# Side-chain replacements in a minibinder against a PRC-barrel protein

The starting design was a 73-residue helical minibinder, aimed at a PRC-barrel domain-containing protein from candidate-phylum bacteria. Every structure and binding outcome here was computed, and nothing was measured.

Target sequence: MLKSITEIGNSRVIDFDDSRILGKVTNWIINPEQRKISAFLIKPTGLFKTTLAVSTMDVIEYGPKLIIVKNESALVAPQEVVHLPKLIRQRYKVLGNPVVTQANKKLGTVSELLFETIDSTIQRIYVEPNFLGALKQPDLIISADKIIQITPQKIVVQNDDYAWQPTKTTAIAAH

Starting binder: NKDLRKFKELKKALEDSLDALLDIIEKVIRARAEGDEESLREAEEELEEKAGRFHFDLFKLAVFLENFIARNQ

The binder laid its second helix across the target's strands and adjoining loops. Its Phe56 and Phe59 covered a hydrophobic patch formed by target Ile14, Phe16, Ile60 and Ile68, with binder Val63 also touching Phe16. Binder His55 and Lys60 added hydrogen bonds, while Glu48 and Glu49 formed salt bridges with target Lys65 and Arg12, respectively.

Each trial was compared with the parent, meaning the best design up to that point.

## Trial 1: G52P and F59V

It seemed that G52P with F59V left predicted affinity far lower, with no reliable pose. Binder Gly52 had skimmed target Pro64 and Leu66, while Phe59 rested against target Phe16, Ile60, Glu61 and Ile68. Proline can disrupt a helix and valine covers less surface, so either could have been responsible.

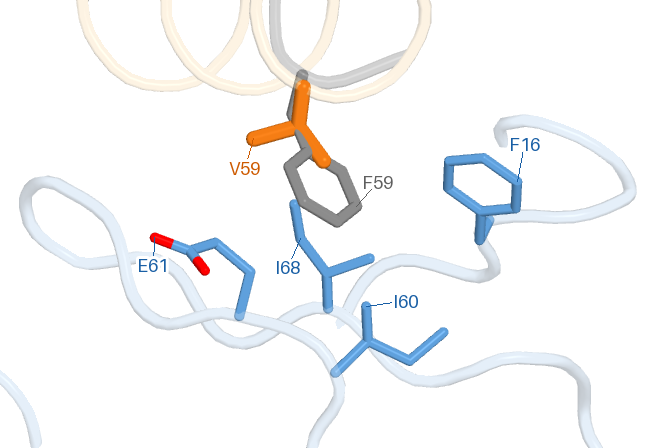
F59V beside target Phe16, Ile60, Glu61 and Ile68, with the old side chain gray, the new one orange and target residues blue. Throughout, dashed lines are the polar contacts of just the one model drawn; a bond that most other predictions lack is treated as absent in the text.

## Trial 2: K60P

Had the binder taken on K60P, the predicted result would have been a large loss of binding. Its Lys60 had hydrogen-bonded to target Ser19 and the Phe16 backbone. Proline could supply neither bond and probably strained the helix, and no convincing complex emerged.

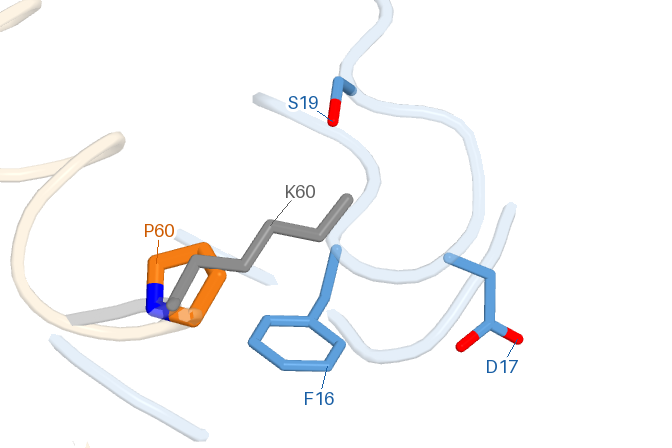
K60P overlaid on the parent's pose, near target Phe16, Asp17 and Ser19.

## Trial 3: E26R

Scoring E26R suggested essentially unchanged binding. Position 26 lay on the binder's first helix, where neither side chain kept contact with the target, which probably explained why reversing the charge mattered so little. The parent was kept.

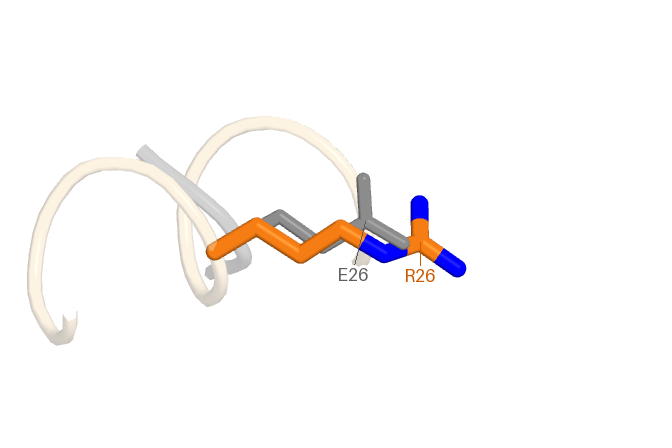
E26R, with no target residue near enough to draw.

## Trial 4: A51S and F59S

A51S with F59S appeared to leave modelled affinity much lower, and the binder's placement became uncertain. Its Ala51 had touched target Pro64, and Phe59 had covered part of the hydrophobic patch. Small, polar serine seemed a poor substitute for that ring, although the replacements were not tested separately.

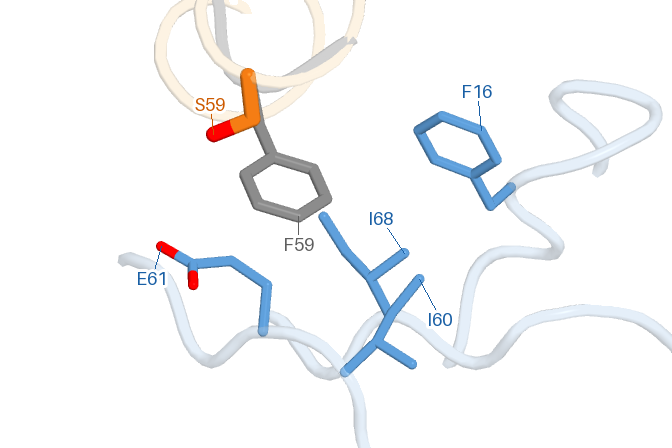
F59S overlaid on the parent's pose, near target Phe16, Ile60, Glu61 and Ile68.

## Trial 5: G52D

With G52D, the expected result was a severe loss of binding, without a dependable pose. Binder Gly52 had sat just off target Pro64 and Leu66. Aspartate probably forced both bulk and charge into a tight, largely nonpolar space.

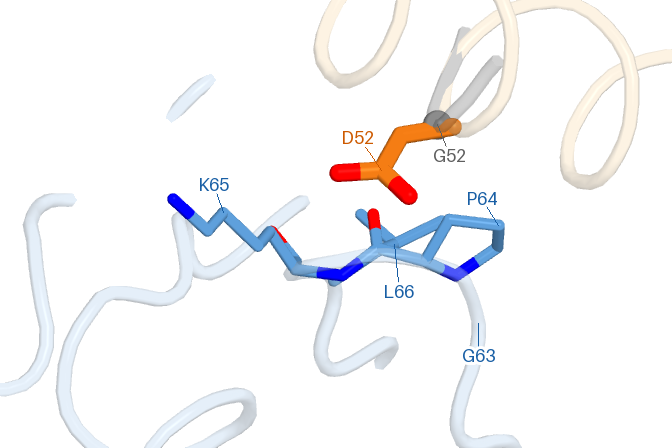
G52D overlaid on the parent's pose, near target Gly63, Pro64, Lys65 and Leu66.

## Trial 6: E48A, G52I, F56E and V63L

Scoring E48A, G52I, F56E and V63L together suggested far poorer binding, with no settled pose. The binder gave up the acid that paired with target Lys65, gained bulk at positions 52 and 63, and presented a charge where Phe56 had met target Ile14 and Ile68. The blame could not be apportioned.

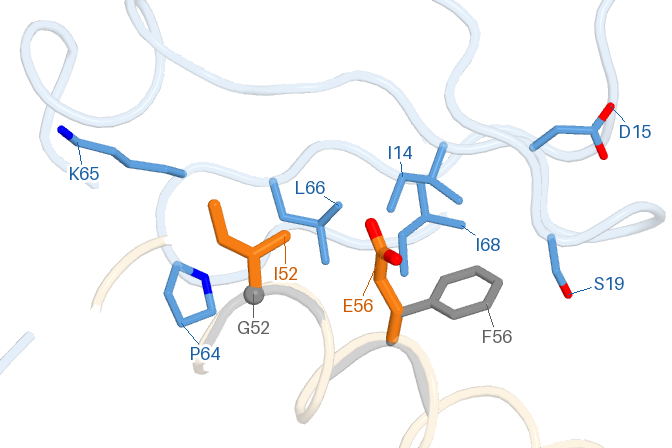
F56E and G52I overlaid on the parent's pose, near target Ile14, Pro64, Leu66 and Ile68.

## Trial 7: A51F and V63W

It seemed that A51F with V63W left predicted affinity about where it was. The larger side chains touched the same target residues as before, Pro64 and Phe16, respectively, while binder His55 lost some contacts. Both positions apparently had room, but filling it brought no net gain, so the parent stayed.

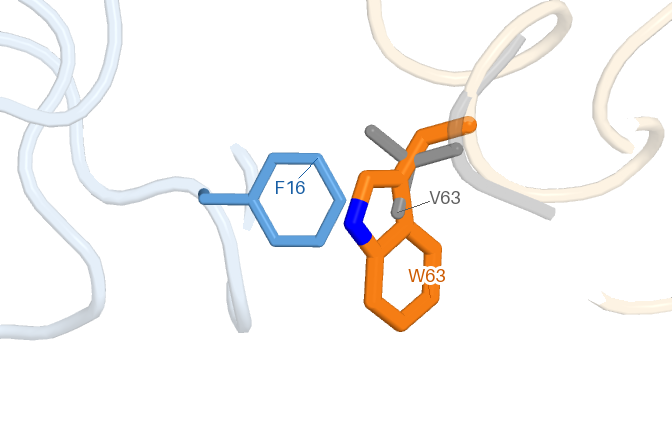
V63W beside target Phe16.

## Trial 8: H55Y

Had the binder taken on H55Y, the predicted result would have been improved binding. Like histidine, Tyr55 hydrogen-bonded to target Glu61 and the Tyr62 backbone, but it now leaned against Tyr62 in place of Leu66. The larger ring may have fitted this strand and loop better, even though binder Ala51 and Phe59 each lost some contact. This variant became the parent.

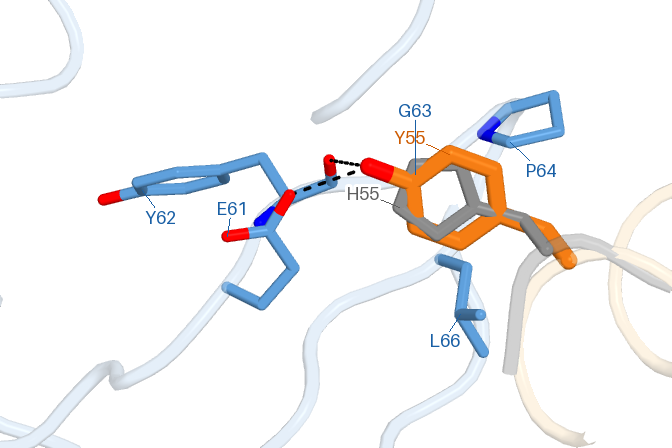
H55Y beside target Glu61, Tyr62, Gly63, Pro64 and Leu66.

## Trial 9: E49D

Scoring E49D suggested little change in binding. In this parent, binder Glu49 lay against target Arg12, and the shorter aspartate kept that contact while forming a salt bridge. Either acid apparently suited the arginine, and the parent was retained.

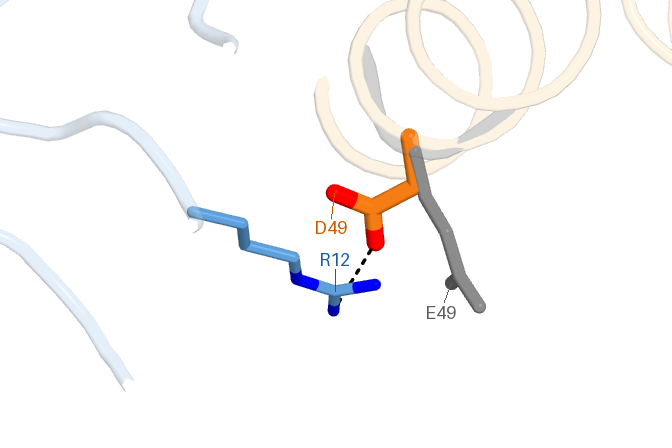
E49D beside target Arg12.

## Trial 10: F56Q

F56Q appeared to leave computed affinity far lower, with no trustworthy pose. Binder Phe56 had nestled among target Ile14, Phe16, Ser19 and Ile68. A polar amide was probably ill suited to burial in this mostly greasy site.

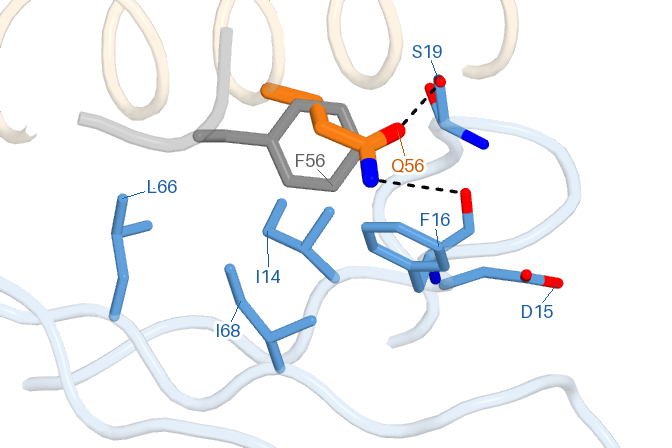
F56Q near target Ile14, Phe16, Ser19 and Ile68.

## Trial 11: A51K, F56M, F59I and V63A

With A51K, F56M, F59I and V63A, the expected result was a large loss of binding, and no clear pose was found. Besides adding charge near target Pro64, the set removed both binder rings from the hydrophobic patch and shortened the side chain beside target Phe16. Staying nonpolar there was apparently not enough, though no single cause was isolated.

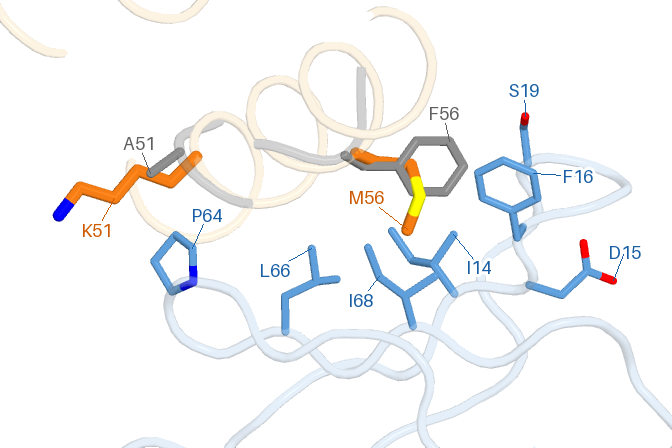
F56M and A51K overlaid on the parent's pose, near target Ile14, Phe16, Pro64 and Ile68.

## Trial 12: Y55T

Scoring Y55T suggested much poorer binding, and the complex could not be placed reliably. Threonine kept a hydroxyl but was probably too short to reach target Glu61 and the Tyr62 backbone, or to cover Gly63 and Pro64 as the binder's tyrosine had.

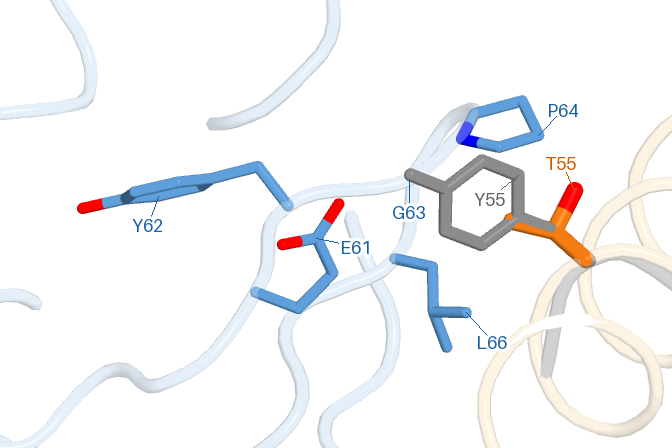
Y55T overlaid on the parent's pose, near target Glu61, Tyr62, Gly63 and Pro64.

## Trial 13: E49D and G52A

It seemed that E49D with G52A left predicted affinity higher. Binder Asp49 formed a salt bridge with target Arg12, and Ala52 brushed target Arg12, Pro64, Lys65 and Leu66. Binder Glu48 also switched its salt bridge from Lys65 to Arg12. Since E49D alone had been neutral, alanine probably made the difference, perhaps by filling a small gap and steadying the helix. Both replacements passed into the new parent.

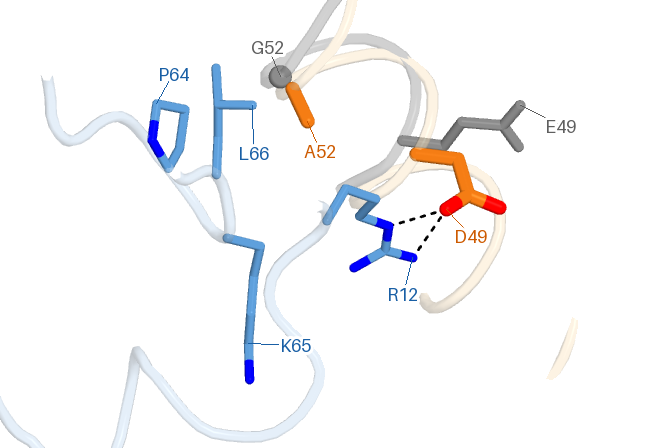
G52A and E49D beside target Arg12, Pro64, Lys65 and Leu66.

## Trial 14: A51G, R53H, F56L and K60E

Had the binder taken on A51G, R53H, F56L and K60E, the predicted result would have been a large loss of binding. Its Leu56 kept most of phenylalanine's contacts, but Gly51 lost touch with target Pro64. His53 met target Ile14 and Ile21 but lacked arginine's hydrogen bond to the Ser19 backbone, and Glu60 lost lysine's bonds to Phe16 and Ser19. Those losses may have outweighed new salt bridges from binder Glu45 to target Arg12 and Lys24.

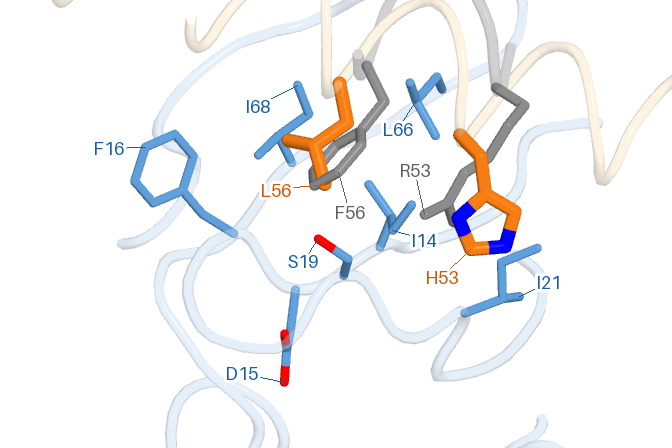
F56L and R53H near target Ile14, Phe16, Ser19, Ile21 and Ile68.

## Trial 15: E45Q, D49E, F59L and K60R

Scoring E45Q, D49E, F59L and K60R suggested far poorer binding, with no credible pose. Each was chemically mild, but together they altered the binder's acids near target Arg12, removed the ring against target Ile60 and Ile68, and reshaped the hydrogen-bond donor facing Ser19. Which mattered most remained unclear.

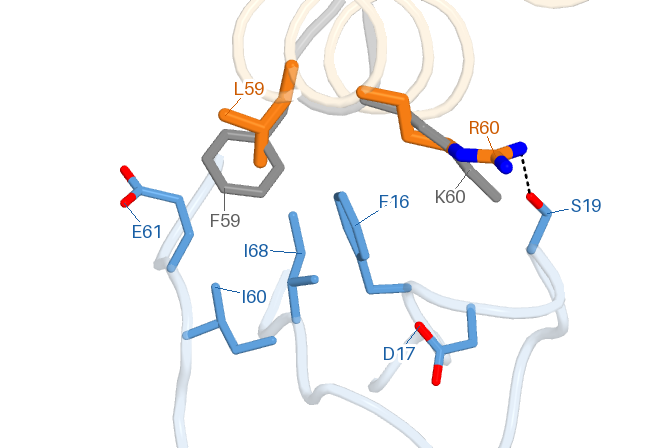
K60R and F59L near target Phe16, Ser19, Ile60 and Ile68.

## Trial 16: E45M and Y55L

E45M with Y55L appeared to leave modelled affinity much lower and the pose unresolved. Binder Glu45 had only grazed target Arg12 and Lys24, whereas Tyr55 had hydrogen-bonded to target Glu61 and Tyr62. Leucine's lack of a ring or polar group was the likelier cause, though this was not isolated.

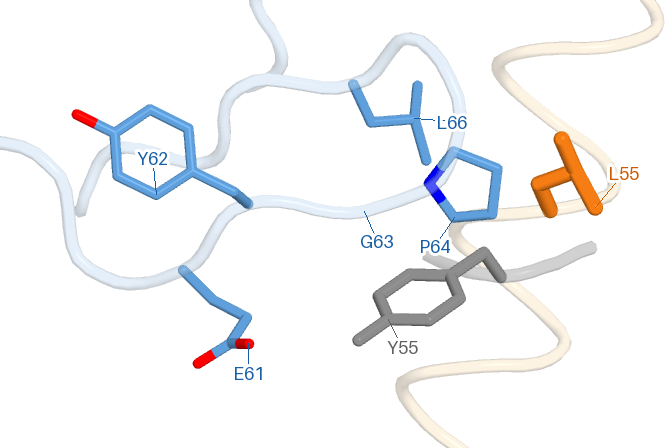
Y55L near target Glu61, Tyr62, Gly63, Pro64 and Leu66.

## Trial 17: D49A, R53M, Y55R and F56M

With D49A, R53M, Y55R and F56M, the expected result was a severe loss of binding, without a reliable complex. The binder gave up side chains that had bonded to target Arg12 and Ser19, along with two interface rings. Arg55 might in principle have paired with target Glu61, but it did not rescue the combination.

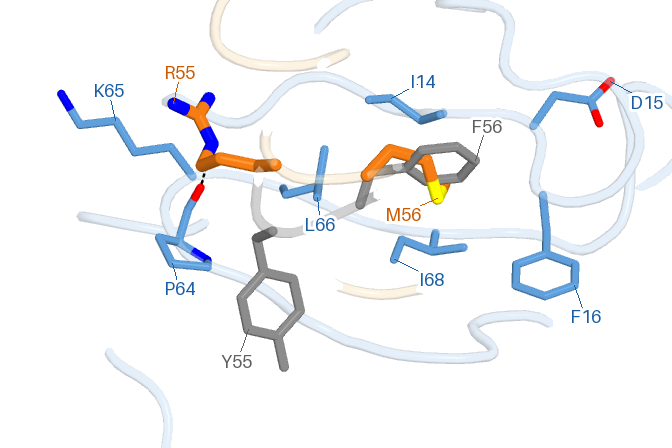
F56M and Y55R near target Ile14, Phe16, Pro64, Leu66 and Ile68.

## Trial 18: I29A, F56L, L58G and V63I

Scoring I29A, F56L, L58G and V63I suggested better binding, and all were kept. Binder Leu56 still met target Ile14, Phe16, Ser19 and Ile68, while Ile63 lost valine's contact with Phe16. Positions 29 and 58 had no lasting target contact before or after. Binder Glu45 gained salt bridges to target Arg12 and Lys24, perhaps through a small shift in pose, but the contacts did not identify which replacement helped.

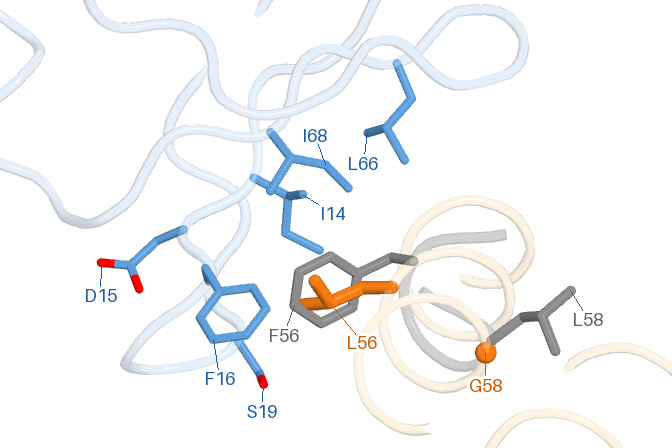
F56L and L58G, with target Ile14, Phe16, Ser19, Leu66 and Ile68.

## The final design and what the target wants

The design from trial 18 was the best overall, carrying I29A, E49D, G52A, H55Y, F56L, L58G and V63I. Its predicted binding was far better than the starting design's, and its interface was modelled with confidence.

Final binder: NKDLRKFKELKKALEDSLDALLDIIEKVARARAEGDEESLREAEEELEDKAARFYLDGFKLAIFLENFIARNQ

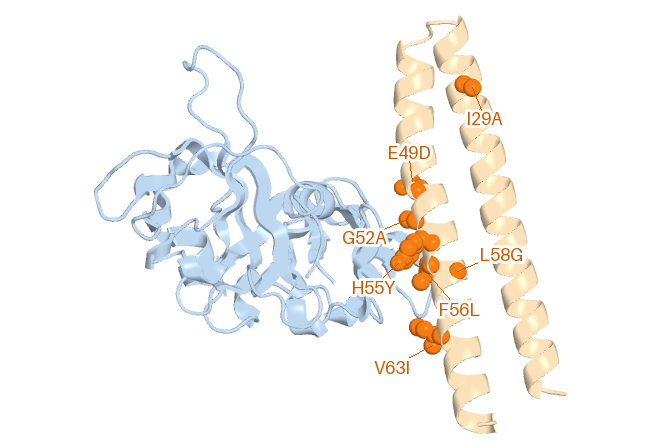
The final complex, with the target pale blue, the binder pale orange and side chains that differ from the start as orange spheres.

The predictions favored substantial hydrophobic side chains over target Ile14, Phe16, Ile60 and Ile68: leucine or phenylalanine at binder position 56, and phenylalanine at 59, although 59 was never changed alone. At binder position 55, they favored a ring able to hydrogen-bond to target Glu61, with tyrosine ahead of histidine. Position 52 appeared to need something small, preferably alanine, beside target Leu66.

Around that core, the favored design had acids at binder positions 45, 48 and 49 facing target Arg12, Lys24 and Lys65. It also kept Arg53 and Lys60 as hydrogen-bond donors to target Ser19 and the Phe16 backbone. Binder positions 26, 51 and 63 seemed more forgiving.

The predictions argued against proline in the binding helix, charge or bulk at 52, losing the ring at 55, and polar side chains over the hydrophobic patch.